Designing a nanobody against a plant SUMO

The target is a small ubiquitin-related modifier (SUMO) from flowering plants, and the binder is a 126-residue nanobody.

Target sequence: MEKRGVRLQQQNRVPENCVDRSKNMSANDEDKKPAGDHINLKVKGQDGNEVFFRIKRSTQLKKLMNAYCDRQSVEINSIAFLFDGRRLRAEQTPDELEMEEGDEIDAMLHQTGGGIGF

Starting nanobody: EVQLLESGGGLVQAGDSLRLSCAASGRLSSNGIIGWFRQAPGKEREFVAAIGWSNGNTYYADSVKGRFTISRDNAKNTVYLQMNSLKPEDTAIYYCAARFEEPVDDGSLYTITFYWGQGTQVTVSS

Predicted starting complex, target first:
């Protein structure tokens, strides 16, 4: 982790201080309400690898969890997902958790899956 | 998979113009945004300009508004950055970058993928 934490992540990200990226570059119809029913989320692994998603606020996070695990070639039961230090459940939605644009989810391996509590 | 190849950098004098090109290869998403970032020595990479691949909407950093123009040629899968009235502070490595969305399902979830070129040097002497 130390080595990867020092290197900038060139392959999978655009610098987060890019204002135009955060203004939802995928909006197709500016006269209508912006795509406010979707938000951009980042999932950060313990190795510093980041995967980016855009998700509808009413969508169960199960879809994001499955997509993350498929991309990382890991089983979903091997990963704990955390938001603000709280363990996420698959049935929860971004709306329910009051997630905002650009929020981060931590993905942690269940290497101690016998009752640590995170 | 998308590959980005920049060209057009060089050494110029303040007040000069340069045009950078970014040729994209591979399958491009209709929801893609392609643009330019730059990194001066000892500084963090910063946003310069971007254009929506399908809708043509453009975005500029305040430091380049009125001097730089981003455009696209869909037939050539190429994005251009016309840089006019160059200043020494524009000296940097300029990177082409793309942000693409790929649906996981019917629109409730998208995976976002970023691609970066290798960069092209622009040096503006006073």
């Amino acid at each position: 982790m130390e080595k990867r934490g020092v290197r900038l992540q060139q392959q999978n990200r655009v610098p987060e201080n890019c204002v135009d990226r955060s203004k939802n570059m995928s909006a197709n119809d500016e006269d209508k309400k912006p795509a406010g029913d979707h938000i951009n989320l980042k999932v950060k692994g313990q190795d510093g690898n980041e995967v980016f998603f855009r998700i509808k606020r009413s969508t169960q996070l199960k879809k994001l969890m499955n997509a993350y695990c498929d991309r990382q070639s890991v089983e979903i039961n091997s990963i704990a997902f955390l938001f603000d230090g709280r363990r996420l459940r698959a049935e929860q939605t971004p709306d329910e958790l009051e997630m905002e644009e650009g929020d981060e989810i931590d993905a942690m391996l269940h290497q101690t899956g016998g009752g640590i509590g995170f | 998979e998308v590959q980005l190849l920049e060209s057009g950098g060089g050494l110029v004098q303040a007040g000069d113009s340069l045009r950078l090109s970014c040729a994209a290869s591979g399958r491009l998403s209709s929801n893609g945004i392609i643009g330019w970032f730059r990194q001066a020595p000892g500084k963090e990479r910063e946003f310069v300009a971007a254009i929506g691949w399908s809708n043509g909407n453009t975005y500029y950093a305040d430091s380049v508004k009125g001097r730089f123009t981003i455009s696209r040629d869909n037939a050539k899968n190429t994005v251009y950055l016309q840089m006019n009235s160059l200043k020494p502070e524009d000296t940097a490595i300029y990177y082409c970058a793309a942000r693409f969305e790929e649906p996981v399902d019917d629109g409730s979830l998208y995976t976002i993928t970023f691609y970066w070129g290798q960069g092209t040097q622009v040096t503006v002497s006073s």

The site takes in the target's strand residues H38, N40 and V51 to K56, nearby T59, a helix bearing K63, L64, A67 and R71, and part of the N-terminal region from Q10 to M25. Numbering runs sequentially along each chain, with no antibody scheme. All structures and outcomes here are computed predictions, not laboratory measurements. Every edit is to the nanobody, and each variant is compared with the parent, the best design up to that point.

1. I33 in CDR1 has no steady target contact. What does I33W do? Predicted affinity is essentially unchanged, and the parent stays. The tryptophan reaches target C18, but the pose shifts and binder F37 and F47 lose packing against target V14, P15 and C18. Gain and loss may cancel.

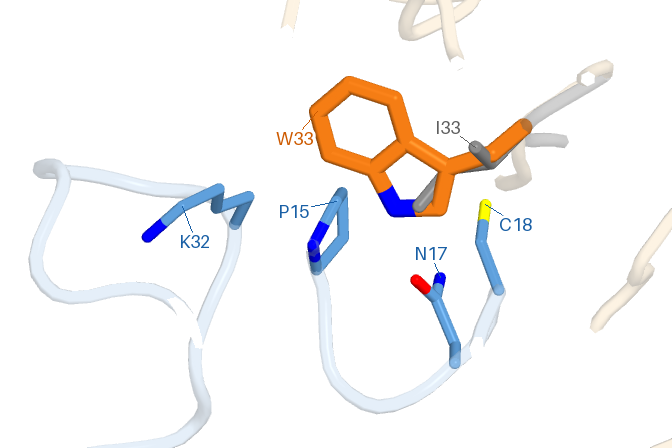
I33W near target P15, N17, C18 and K32, with the old binder laid onto the new pose; in the close-ups, old side chains are gray, new ones orange and target residues blue. Throughout, dashed lines are the polar contacts of just the one model drawn; the text counts only contacts that most of the models share.

2. In CDR3, E101 forms a salt bridge with target R54, and L109 sits among target F53, I55, K63 and L64. Y110 and I112 pair through their backbones with target R54 and F52. How do E101D, L109V, Y110R and I112F fare together? The predicted effect is strongly negative, with no reliable pose. Several strand contacts are altered at once, so no single edit can be blamed.

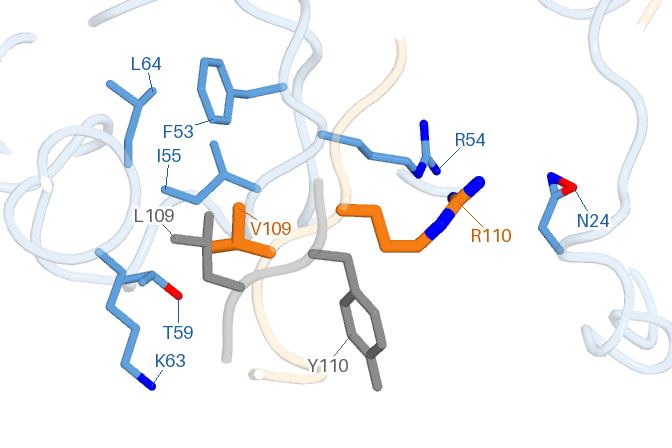
L109V and Y110R with target F53, R54, I55, K63 and L64.

3. Binder E101 and Y110 both lie against target R54, S108 hydrogen-bonds to target K56 and K63, and F114 rests on target N12, V14 and F52. What follows from E101L, S108L, Y110Q and F114I? Predicted affinity falls sharply, and the complex cannot be placed with confidence. Losing a charge, a hydroxyl and two aromatic rings could all contribute.

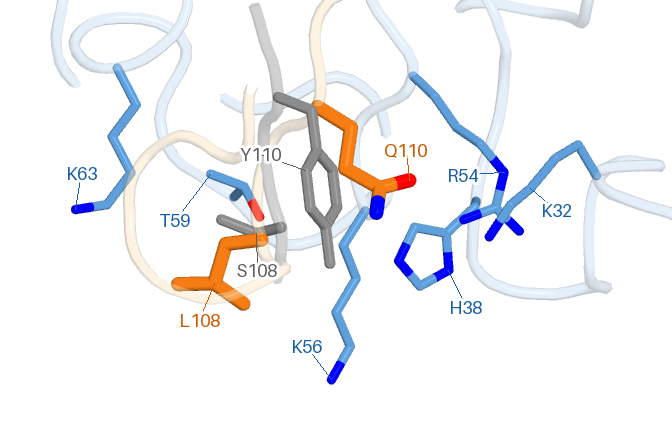
S108L and Y110Q with target H38, R54, K56, T59 and K63.

4. What about E101R, L109Y, I112V and F114L, which change the partner of target R54 and the side chains covering target F52, F53 and I55? The set is predicted to be very harmful, again without a dependable pose. Arginine might repel target R54, but that edit is not isolated.

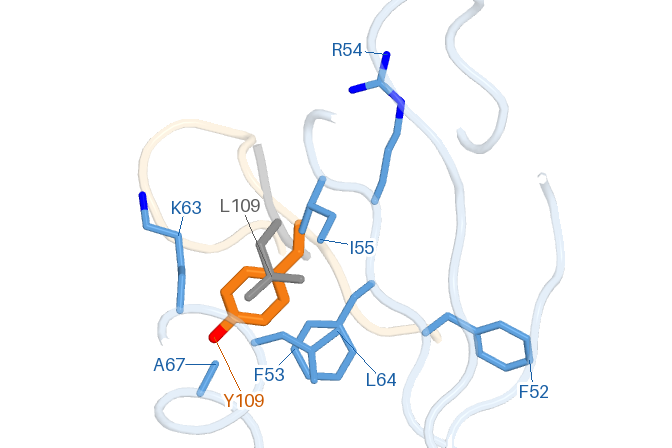
L109Y with target F53, I55, K63, L64 and A67.

5. N31 in CDR1 has no steady contact, and Y59 in CDR2 grazes target M25. What happens when N31T and Y59F join E101D and L109W, at the salt bridge to target R54 and the pocket beside target I55? The predicted effect is severely negative, and no trustworthy pose emerges. A shorter acid may reach poorly, or tryptophan may crowd the pocket.

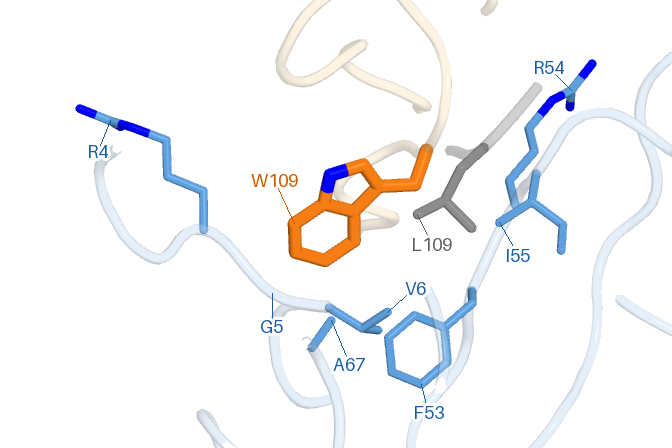
L109W with target F53, R54, I55 and A67.

6. L109 nestles between target F53, I55, K63 and L64. What does L109D do alone? Predicted affinity drops steeply, leaving no convincing pose. The likely cause is a charge placed in a largely nonpolar pocket, a cost that the nearby lysine apparently cannot repay.

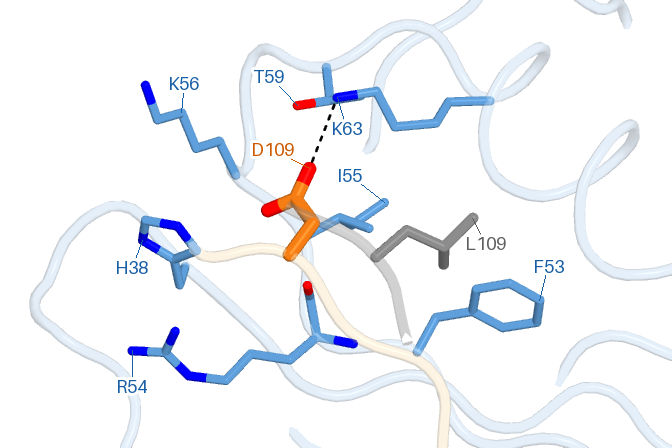
L109D with target F53, I55, K56, T59 and K63.

7. G107 in CDR3 makes a backbone hydrogen bond to target H38. How does G107S compare? The predicted effect is positive, and this variant becomes the parent. The bond persists while the pose shifts: binder D106 gains a salt bridge, and the V104 backbone a hydrogen bond, to target K63. Binder D105, F37 and F47 lose some packing, and R99 nears the like charge of target R54. Serine adds no contact itself, so it may act by restricting the loop's shape.

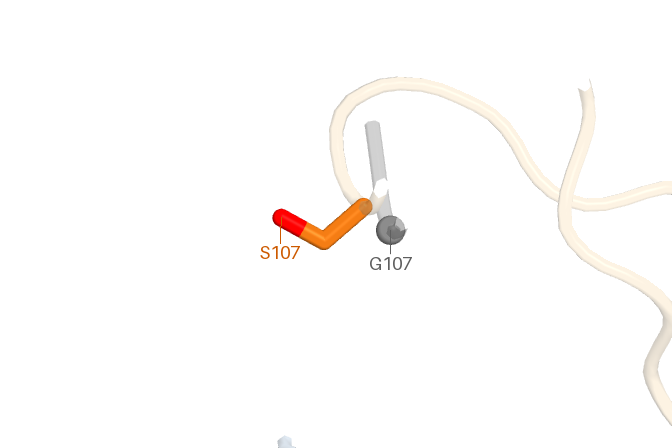
G107S, with no target residue close enough to be drawn.

8. I112 pairs with the backbone of target F52 and lies over target F52, F53 and R54. Does I112V matter? It is predicted to be harmless, and the parent stays. Valine loses target R54 but keeps the pairing and both aromatic contacts, which probably matter more. Binder Y59 also settles against target N24.

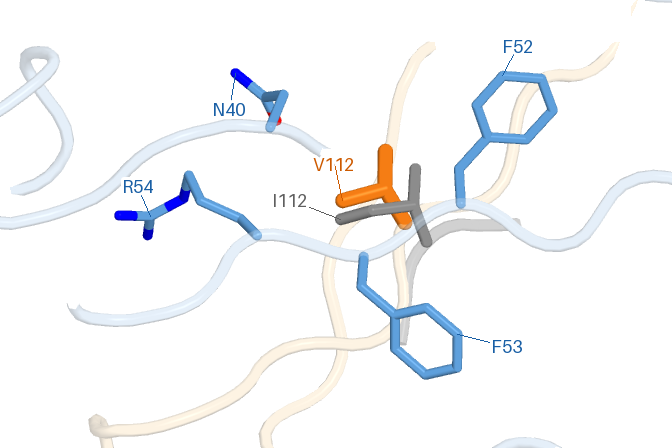
I112V with target N40, F52, F53 and R54.

9. G52 in CDR2 has no steady partner. What comes of G52R? Predicted affinity holds level, so the edit is not kept. The arginine only brushes target S26, probably too lightly to count.

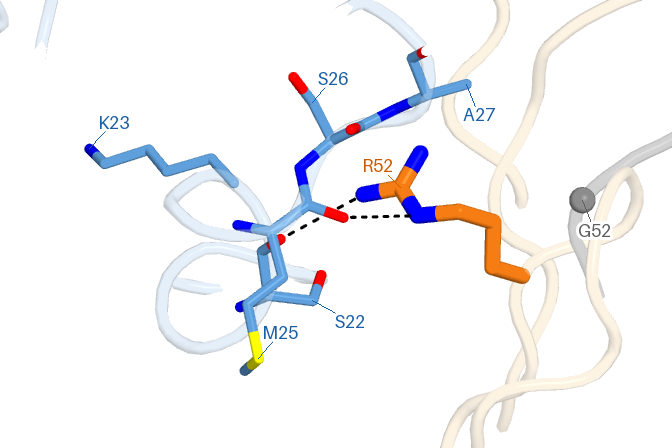
G52R with target S22, K23, M25, S26 and A27.

10. D106 in CDR3 forms a salt bridge with target K63. What is the effect of D106Q? Predicted affinity falls. Glutamine finds no steady partner, and binder V104 and S108 lose their hydrogen bonds to that lysine. Binder D105 takes over the salt bridge, but the result suggests that an acid at 106 supports a better arrangement.

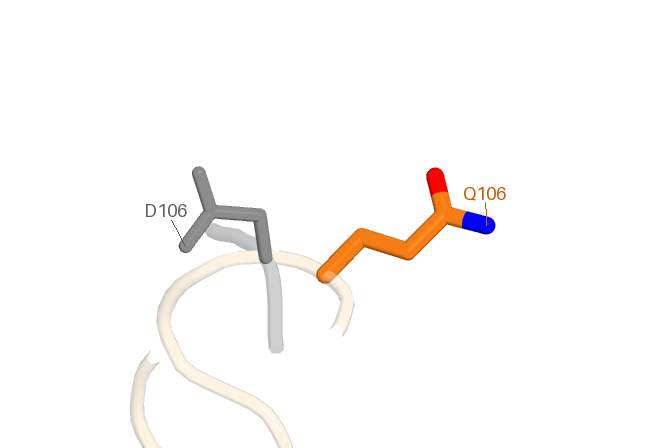
D106Q, with the old binder laid onto the new pose and no target residue close enough to be drawn.

11. Binder N31 grazes target K32, A97 has no steady contact, S108 engages target K56, T59 and K63, and T111 skims target F52, F53 and R71. How do N31L, A97Q, S108T and T111L fare? The set is predicted to be helpful, and all four edits pass into the new parent. T108 keeps the hydrogen bonds and adds packing on target K56, while L111 lies against target F53 and R71. L31 has no steady contact, and Q97 only brushes target V14. Added nonpolar contact along the strand is a plausible reason, though no edit is tested alone.

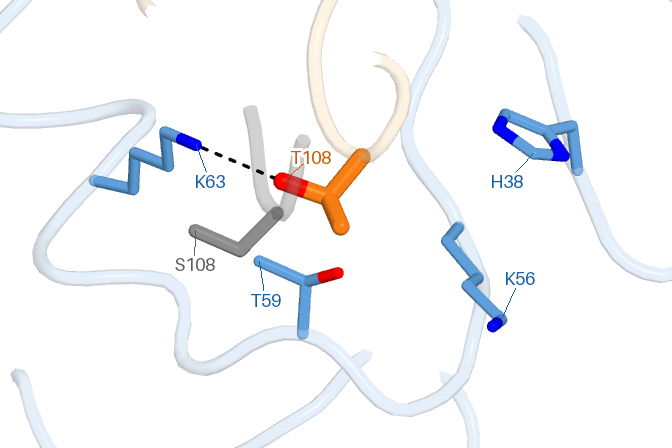
S108T with target H38, K56, T59 and K63.

12. L109 still occupies the pocket of target F53, I55, K63 and L64. What does L109Y do by itself? The predicted effect is strongly negative. Tyrosine touches target T59 and hydrogen-bonds to the target L64 backbone, but leaves F53. Binder V104 and T108 also lose their bonds to target K63. The ring seems to fit poorly and unsettle the loop.

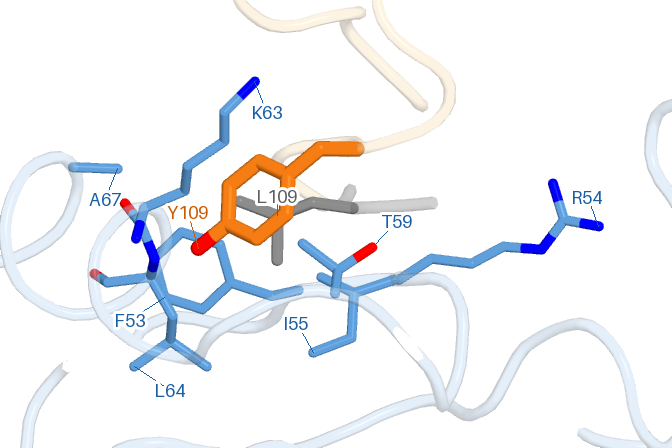
L109Y with target F53, I55, T59, K63 and L64.

13. Binder T58 has no steady contact, R99 hydrogen-bonds to target N40, D106 pairs with target K63, and T113 skims target R71. What results from T58D, R99Q, D106G and T113S? Predicted affinity falls a long way. Positions 58 and 113 change little in their contacts, but Q99 leaves target N40 and G106 has no partner. Binder V104 and T108 release target K63, although D105 bridges to it. This echoes D106Q, and the other edits may add to the cost.

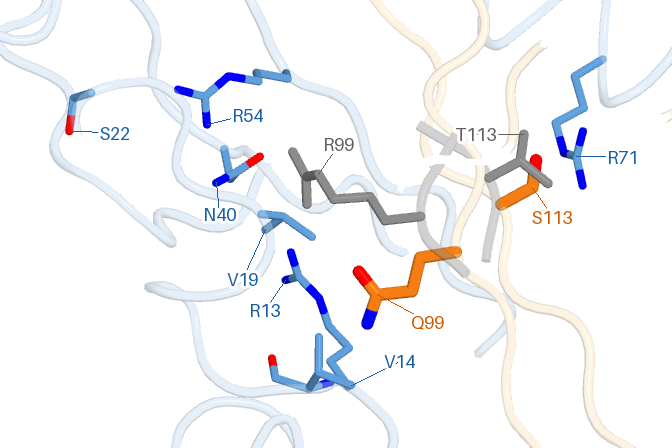
R99Q and T113S with target R13, V14, V19, N40, R54 and R71.

14. How does L109Q fare in the pocket of target F53, I55, K63 and L64? It is predicted to be harmful. Glutamine keeps target I55 but turns to hydrogen-bond with target T59 and the K56 backbone. In the shifted pose, binder R27 gains a salt bridge to target D70, while R99 loses target N40. New polar bonds apparently do not replace leucine's nonpolar fit.

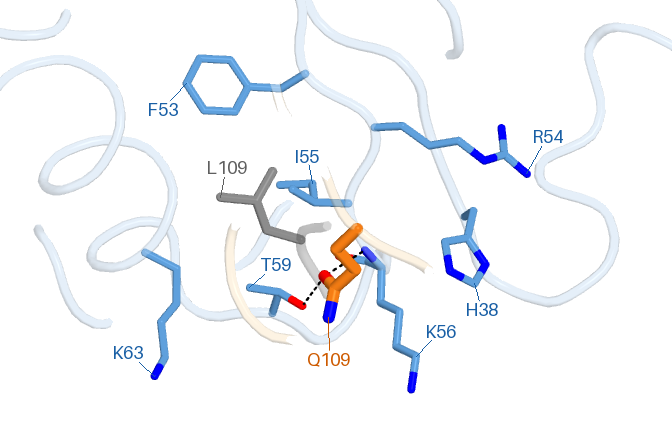
L109Q with target F53, I55, K56, T59 and K63.

15. G32 in CDR1 has no steady contact. What does G32M bring? The predicted effect is negative. Methionine grazes target A27, binder I33 gains packing on target S26 and A27, and binder R45 meets target C18. These contacts do not explain the decline.

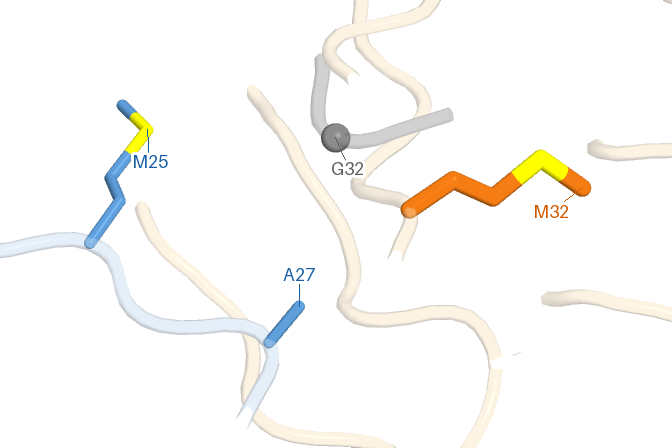
G32M with target M25 and A27.

16. G56 in CDR2 also lacks a steady partner. What about G56L? The predicted effect is neutral, and the parent stays. Leucine makes no lasting contact either, and small packing changes elsewhere seem to balance.

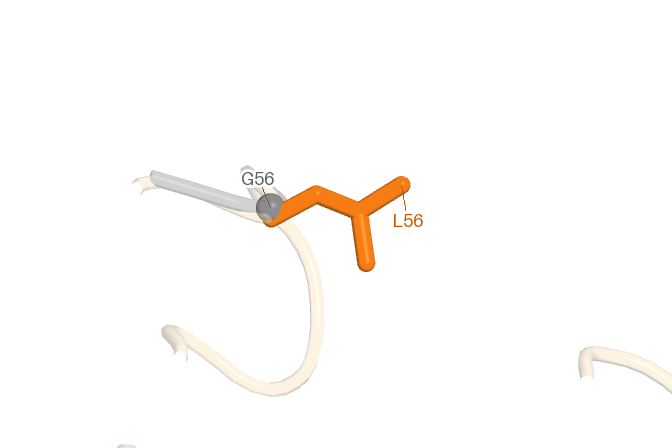
G56L, with the old binder laid onto the new pose and no target residue close enough to be drawn.

17. Binder D105 rests on target K63, while Y110, L111 and I112 cover target F52 to R54, with L111 also reaching R71. What follows from D105E, Y110R, L111K and I112F? The combination is predicted to be very harmful. Backbone pairing survives, but E105 loses contact and F112 keeps only target F52. R110 bridges to target D31 yet sits near the like-charged R54, and K111 bonds to the backbones of target A67 and D70. Extra positive charge and poorer packing may both contribute.

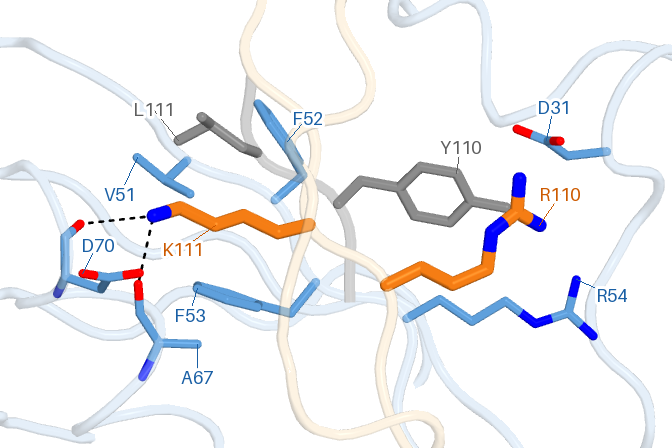
L111K and Y110R with target D31, V51, F53, R54, A67 and D70.

18. Binder Y59 contacts target N17, C18 and N24, R99 bonds to target N40, V104 engages target K63 and A67, and T113 skims target R71. How do Y59G, R99S, V104I and T113N compare? Predicted affinity drops greatly. G59 and I104 make only glancing contact, S99 has no steady partner, and N113 still skims target R71. Binder D106 and T108 also lose their bonds to target K63. The losses are too widespread to assign to one edit.

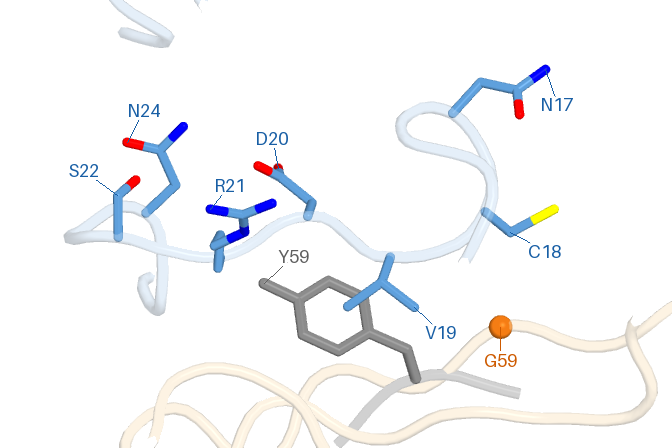
Y59G with target N17, C18, V19 and N24.

The best design is variant 11, carrying N31L, A97Q, G107S, S108T and T111L. Its interface is modelled with confidence, and its predicted affinity is far above that of the start.

Final nanobody: EVQLLESGGGLVQAGDSLRLSCAASGRLSSLGIIGWFRQAPGKEREFVAAIGWSNGNTYYADSVKGRFTISRDNAKNTVYLQMNSLKPEDTAIYYCQARFEEPVDDSTLYLITFYWGQGTQVTVSS

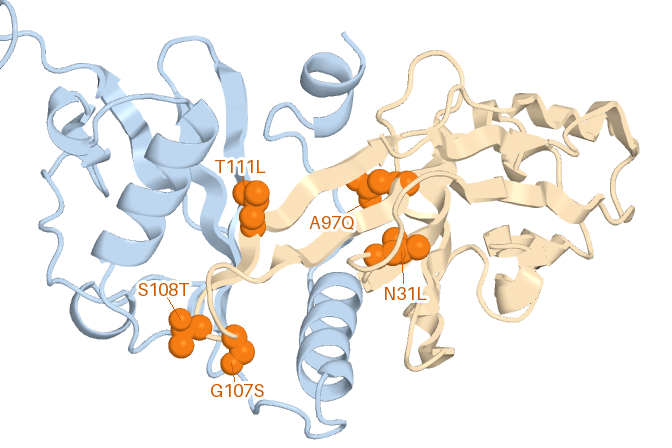
The final complex, with the target pale blue, the binder pale orange and side chains that differ from the start as orange spheres.

The predictions favor a CDR3 whose backbone pairs with the target strand at F52, R54 and K56, through binder positions 112, 110 and 108. Position 109 is the most clearly demanding: leucine suits the pocket of target F53, I55 and L64, while aspartate, glutamine and tyrosine are each disfavored. Position 112 accepts isoleucine or valine. Serine is preferred to glycine at 107, and aspartate to glutamine at 106, facing target K63. Threonine at 108 and leucine at 111 are favored as part of a set.

Binder Y59, R99, E101, Y110 and F114 seem worth keeping, although they change only in combinations. The predictions give no reward for the added bulk tried at 32, 33, 52 and 56. They argue against polar or bulky residues at 109, against loosening the hydrogen bonds around target K63 and, more tentatively, against adding positive charge beside target R54.